Student: A lysine on a target loop makes hydrogen bonds to the backbone of this nanobody. The target is a bacterial putative Se/S carrier protein-like domain-containing protein.

Its sequence is: MSEYGIVLFDTTQAAIKAEKALDQAGIKTKLIPVPRHISANCGISLRFDVTLIAVVESELAAKGVPVSAVLPLEQT

The starting nanobody is: QLQLVESGGGLVQAGGSLRLSCTASGSTYLFGWFRQGPGKEREFVAVIFSYGGRIYYVDSVKGRFTISRDNAKNTLYLQMNSLKSEDTAVYYCAAQDDGDDIEMYWGKGTRVTVSS

Predicted complex (target, then binder):
Amino acid sequence: MSEYGIVLFDTTQAAIKAEKALDQAGIKTKLIPVPRHISANCGISLRFDVTLIAVVESELAAKGVPVSAVLPLEQT
Amino acid sequence: QLQLVESGGGLVQAGGSLRLSCTASGSTYLFGWFRQGPGKEREFVAVIFSYGGRIYYVDSVKGRFTISRDNAKNTLYLQMNSLKSEDTAVYYCAAQDDGDDIEMYWGKGTRVTVSS
Repeated sequence: MSEYGIVLFDTTQAAIKAEKALDQAGIKTKLIPVPRHISANCGISLRFDVTLIAVVESELAAKGVPVSAVLPLEQT
Repeated sequence: QLQLVESGGGLVQAGGSLRLSCTASGSTYLFGWFRQGPGKEREFVAVIFSYGGRIYYVDSVKGRFTISRDNAKNTLYLQMNSLKSEDTAVYYCAAQDDGDDIEMYWGKGTRVTVSS
């Protein structure tokens, strides 16, 4: 039963910085387009295992990466 | 495909200590502990990433709990000191394998009860 979390960003620059920071910390993510049921806007988001929301939040805050949201991902 | 088996749960008085163990059926990348208290959502407790990787703790256990791993034995430990009634929960071992997959594998859980 795999469920995902997602990180949303206001800018592509923030998404790239986040992916790099999480990779350097060893936290596995996948870059995906923002799912259409979440936003009509085009963009890049990061998908990760939903149980790691607190870990992802902690790391991005420690690295000063601005995020729009970190939340559970609904099935598309 | 990883199978995880927890042990070490039990009843302990507040202020006491307990050590949890979890043995994995194969090599792990992320290895960690989560817990679900009565009437609560499952919460992250502590995770440790592969070989010299970062360790993360939830704020409520910092300074009291210590996570460690023995990669030769595929075993994860959680040393829980200065236990509080709020630590009462089923503790679950969780892991990722060494592949590119972001999926988590879970144990069945071990119950920890902290009495006042």

What surrounds that lysine?

Tutor: That is Lys28, numbering each chain sequentially rather than by an antibody scheme. Gly26 and Ile27 share its loop. The target site also includes Ala25, Val55 and Glu59 on helices, Tyr4 and Asp49 on strands, and Thr51 and Leu52 on another loop. All structures and binding effects here are inferred by computation, not measured. Each candidate is compared with the parent, the best design so far.

Student: What happens with V47M in the binder? Val47 only grazes target Val55.

Tutor: It is a predicted loss, so valine stays. The candidate has no reliable pose, which leaves the cause open, though the longer methionine may be hard to accommodate.

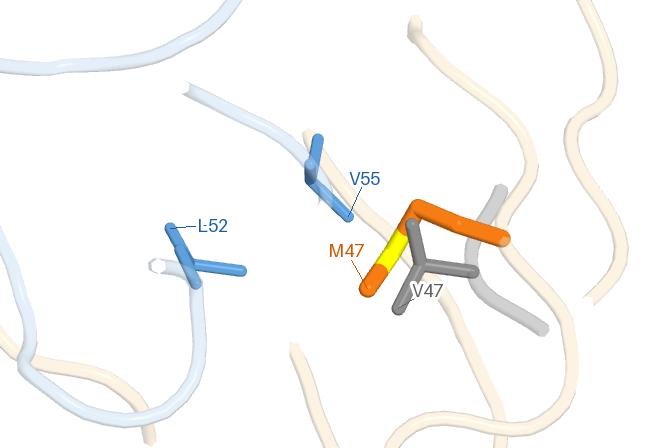
V47M near target Leu52 and Val55, with the old side chain gray, the new one orange and target residues blue. Only one of the repeated predictions is pictured each time, with dashes for its possible hydrogen bonds; only those that persist from model to model count as bonds in the text.

Student: Binder Glu103 hydrogen-bonds to target Ser2. What about E103V?

Tutor: The score is about level, and the parent stands. Valine makes no lasting contact with the target, which suggests that the lost hydrogen bond is worth little.

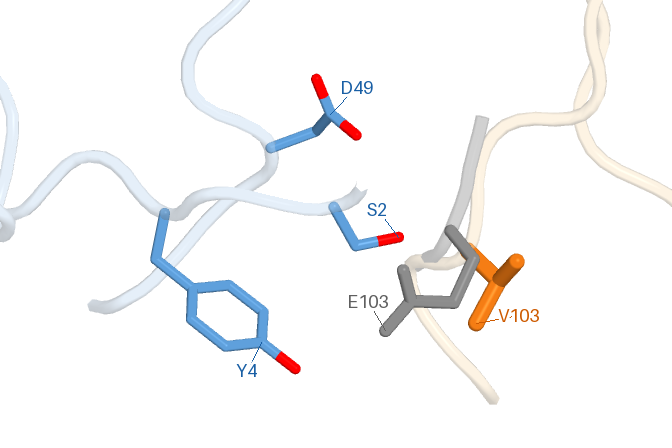
E103V with target Ser2, Tyr4 and Asp49.

Student: And M104Q, where the methionine rests against target Asp49?

Tutor: That is expected to hurt, and it is not kept. No dependable pose emerges. Glutamine has similar reach but a polar tip, so methionine's nonpolar character may matter.

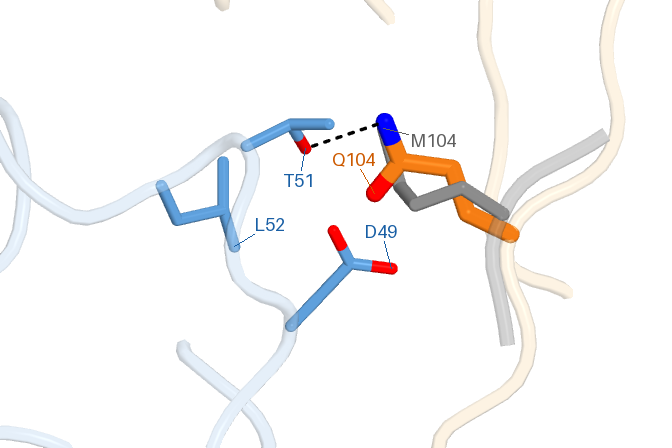
M104Q beside target Asp49, Thr51 and Leu52.

Student: Binder Ile102 lies against target Tyr4, Lys28 and Phe48. How does I102T fare?

Tutor: It is inferior by the score, so isoleucine remains. The placement is too uncertain to give new contacts. A smaller, more polar threonine probably fills the space by those aromatic residues less well.

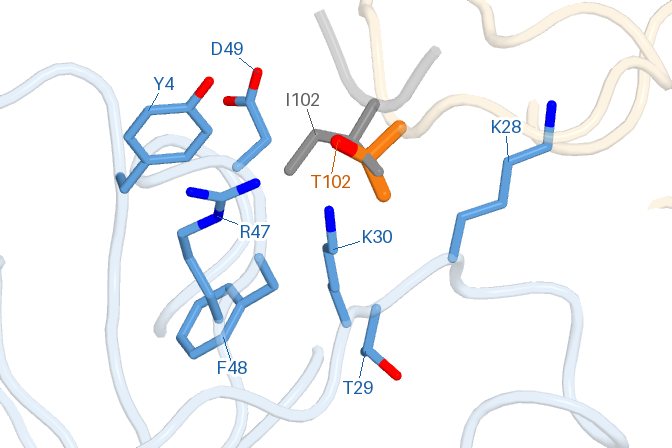
I102T among target residues including Tyr4, Lys28 and Phe48.

Student: Y29T replaces a tyrosine that touches target Gly26 and Lys28 and hydrogen-bonds to the Gly26 backbone. What follows?

Tutor: A predicted gain, and this candidate becomes the parent. Thr29 only brushes those residues, but binder Phe49 now meets target Ala25, binder Tyr51 meets Gly26, and binder Tyr56 meets Ser58, while binder Arg54 leaves Ala25. Removing the ring may let the rest of the binder settle more comfortably.

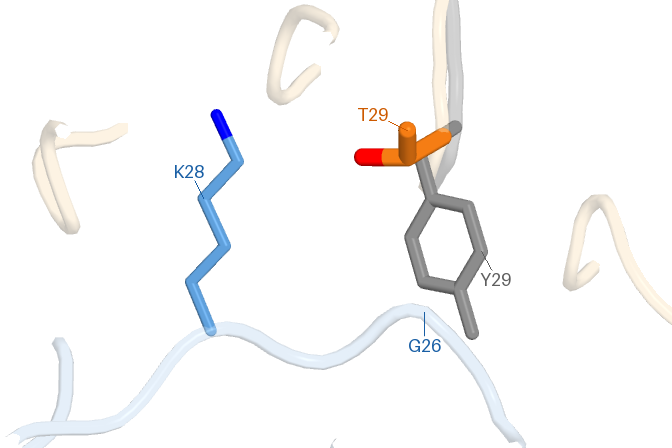
Y29T near target Gly26 and Lys28, with the old binder laid onto the new pose.

Student: What about L30Y? The leucine sits against target Leu52.

Tutor: The predicted loss is large, and Leu30 stays. Without a trustworthy pose, one can only suspect that tyrosine's bulk and hydroxyl spoil a close fit between the leucines.

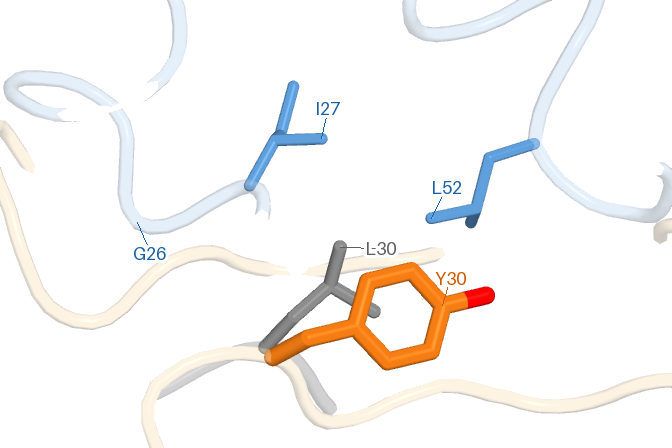
L30Y with target Gly26, Ile27 and Leu52.

Student: Binder Asp101 has a backbone hydrogen bond to target Lys28. What does D101W do?

Tutor: It makes little predicted difference and is not adopted. Tryptophan just skims Lys28. Binder Asp97 loses its hydrogen bond and salt bridge to that lysine, and binder Ile102 leaves target Lys30. Meanwhile, binder Thr29 gains packing and a hydrogen bond with target Gly26, and binder Phe49 reaches target Glu59. These shifts may cancel.

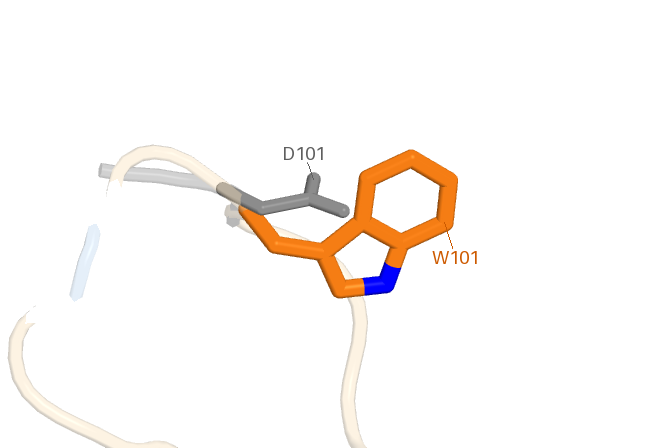
D101W, with no target residue near enough to be drawn.

Student: Binder Phe49 now contacts target Ala25, Ile27 and Val55. How does F49N compare?

Tutor: It is superior by the score and is carried forward. Asn49 trades that packing for a hydrogen bond to the Ala25 backbone. Binder Leu30 also reaches target Ile27, and binder Gln96 bonds to the backbone of target Lys28. A small amide seems to satisfy the target's backbone while leaving room for its neighbours.

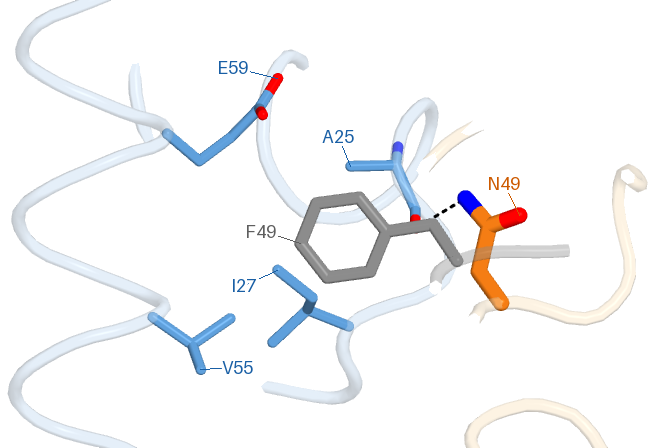
F49N facing target Ala25, Ile27, Val55 and Glu59.

Student: With binder Leu30 touching both Ile27 and Leu52 of the target, what comes of L30Q?

Tutor: It is expected to hurt badly, so the parent is unchanged. Glutamine hydrogen-bonds to the backbone of target Ala25 and Gly26 and still touches Ile27, but loses Leu52. The new bonds apparently cannot replace that hydrophobic contact, perhaps because polar groups must shed water to form them.

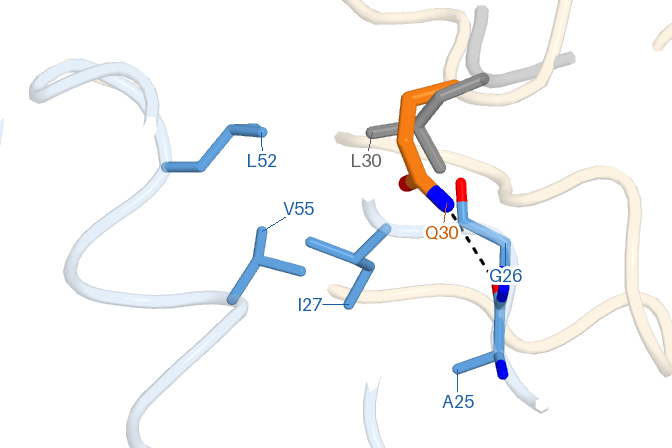
L30Q among target Ala25, Gly26, Ile27, Leu52 and Val55.

Student: In this parent, Met104 lies on target Asp49 and Leu52, and its backbone bonds to Asp49. What about M104I?

Tutor: That candidate is far inferior by the score and is dropped. Isoleucine touches both residues, but the backbone bond goes, as do binder Asp97's links to target Lys28. Branching near the backbone may disturb the binder's loop. Taken with M104Q, this suggests a need for a side chain both nonpolar and flexible.

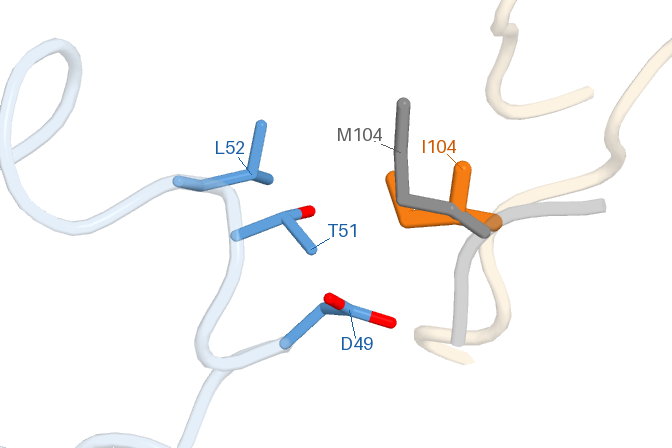
M104I beside target Asp49, Thr51 and Leu52.

Student: Binder Glu103 now touches and hydrogen-bonds to target Ser2 and Tyr4. What is the result of E103L?

Tutor: A large predicted gain, making this the new parent. Leucine lies against target Glu3, Tyr4 and Asp49, and binder Arg54 regains target Ala25. Removing a negative charge near acidic residues could contribute, but valine does that too, with no benefit in the earlier parent. Leucine's longer nonpolar reach is the likelier explanation.

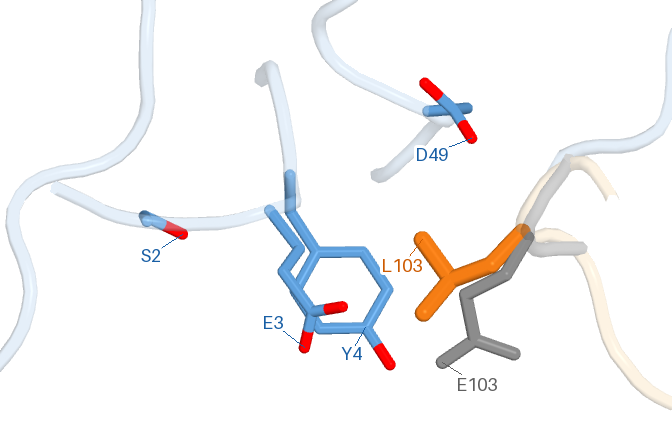
E103L with target Ser2, Glu3, Tyr4 and Asp49.

Student: And T29N? The threonine has only a glancing contact with target Lys28.

Tutor: It is roughly a tie by the score, so Thr29 remains. Asparagine lightly touches target Gly26 and Lys28. Neither small residue appears to contribute much directly.

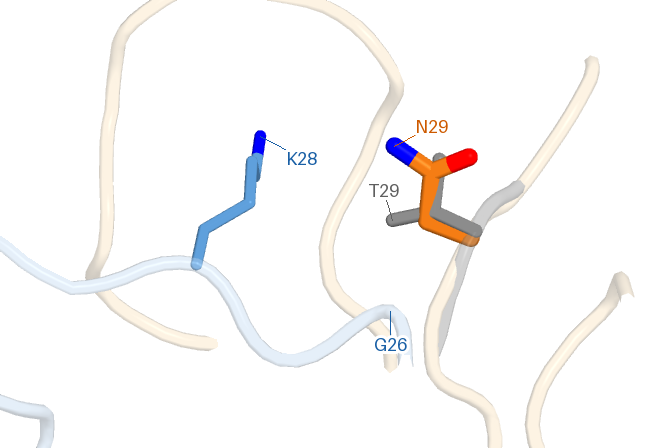
T29N near target Gly26 and Lys28.

Student: Binder Gln96 leans on target Lys28 and hydrogen-bonds to its backbone. How does Q96F do?

Tutor: It is expected to hurt, and glutamine is retained. The ring contacts target Ile27, Lys28 and Leu52 but cannot make that bond. Binder Leu30, Arg54 and Asp101 also lose their respective links to target Ile27, Ala25 and Lys28. The added packing probably displaces more useful interactions.

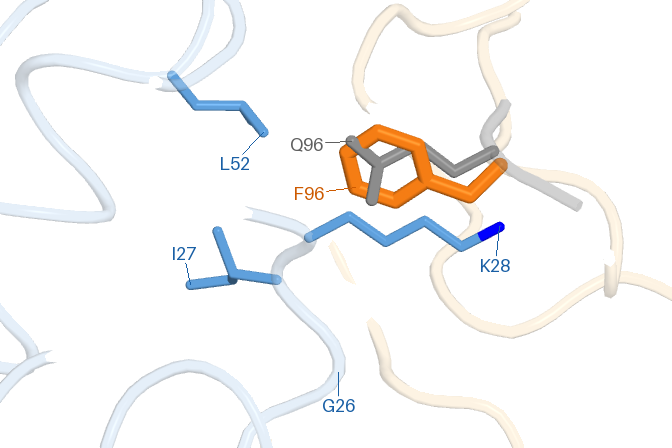
Q96F among target Gly26, Ile27, Lys28 and Leu52.

Student: D97E alters an aspartate with a salt bridge and a backbone hydrogen bond to target Lys28. What happens?

Tutor: The prediction hardly moves, and the parent stays. Glutamate scarcely reaches Lys28, and binder Asp101 loses its bond there too, while binder Asn49 gains packing with target Ala25. The contacts don't readily explain the tie, but as with D101W, these links to the lysine seem dispensable.

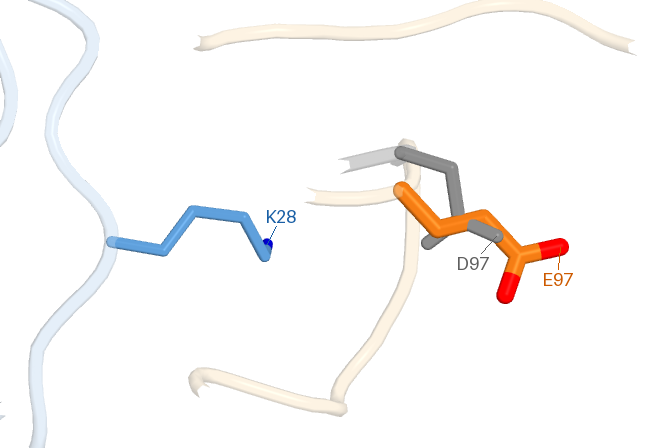
D97E beside target Lys28.

Student: Binder Asn49 bonds to the backbone of target Ala25. What about N49W?

Tutor: A large predicted loss leaves asparagine in place. Tryptophan also makes that bond and adds packing with target Ala25, Ile27 and Val55, while binder Tyr56 gains target Ser58. However, binder Leu30 loses Ile27 and binder Arg54 loses Ala25. Like phenylalanine here, a big ring may keep Leu30 from settling in.

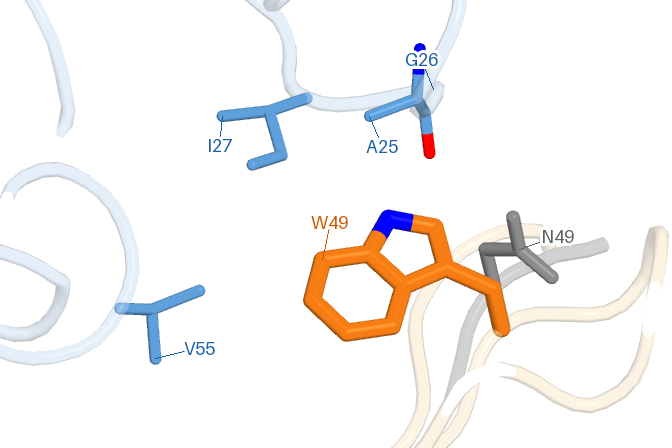
N49W facing target Ala25, Gly26, Ile27 and Val55.

Student: How does L103G compare, given the leucine's contacts with target Glu3, Tyr4 and Asp49?

Tutor: By the score it is inferior, so Leu103 is kept. Glycine retains only a faint touch on Asp49. Binder Asn49, Tyr51 and Tyr56 gain packing on target Ala25, Gly26 and Ser58 respectively, and binder Arg54 loses Ala25. Those additions apparently don't make up for the missing side chain.

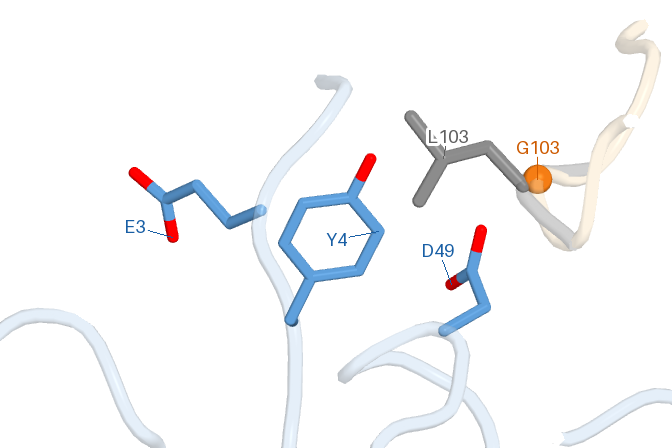
L103G with target Glu3, Tyr4 and Asp49.

Student: Binder Val47 now sits against target Val55. What does V47E do?

Tutor: It is expected to hurt greatly, and valine stays. Glutamate still touches Val55, but binder Phe44 loses target Ala54 and binder Arg54 loses target Ala25. Pressing a charge against a nonpolar surface is probably costly.

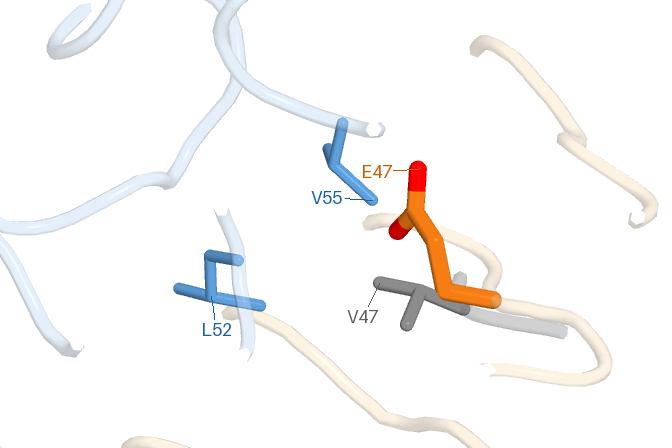
V47E near target Leu52 and Val55.

Student: Which design comes out best overall?

Tutor: The one carrying Y29T, F49N and E103L. It is far superior to the start by the score, and its interface is predicted with confidence.

Its sequence is: QLQLVESGGGLVQAGGSLRLSCTASGSTTLFGWFRQGPGKEREFVAVINSYGGRIYYVDSVKGRFTISRDNAKNTLYLQMNSLKSEDTAVYYCAAQDDGDDILMYWGKGTRVTVSS

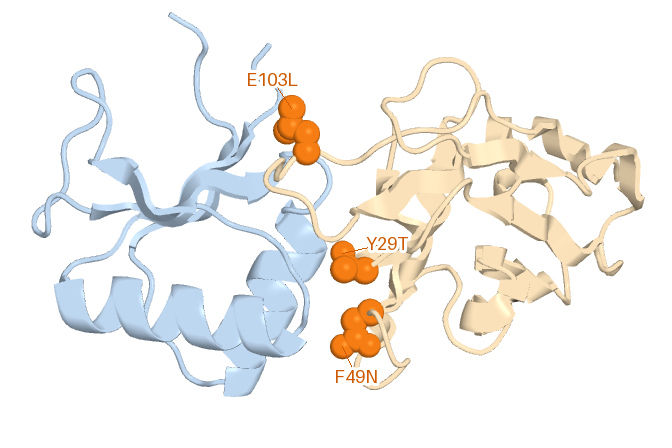
The whole final complex, with the target pale blue, the binder pale orange and the side chains changed by Y29T, F49N and E103L as orange spheres.

Student: So what does this target want from a binder?

Tutor: The predictions favor well-fitted nonpolar side chains on the binder: Leu30 against target Ile27 and Leu52, Val47 against target Val55, and Ile102, Leu103 and a flexible Met104 across the target's Tyr4, Phe48 and Asp49 region. Where the target offers backbone, at Ala25 and Lys28, they favor the amides of binder Asn49 and Gln96. Binder position 29 does better small, while 97 and 101 tolerate the edits tried.

Binder Phe34 and Trp106 on target Thr51, binder Phe44 on target Ala54 and Val55, and binder Arg54 and Tyr56 at target Glu59 complete the modelled interface, though no candidate tests them.

The predictions argue against aromatic rings at binder positions 29, 30, 49 and 96, polar replacements at 30, 102 and 104, extra length or negative charge at 47, glycine at 103, and branching near the backbone at 104. They favor side chains that suit their own patch of target and leave their neighbours room.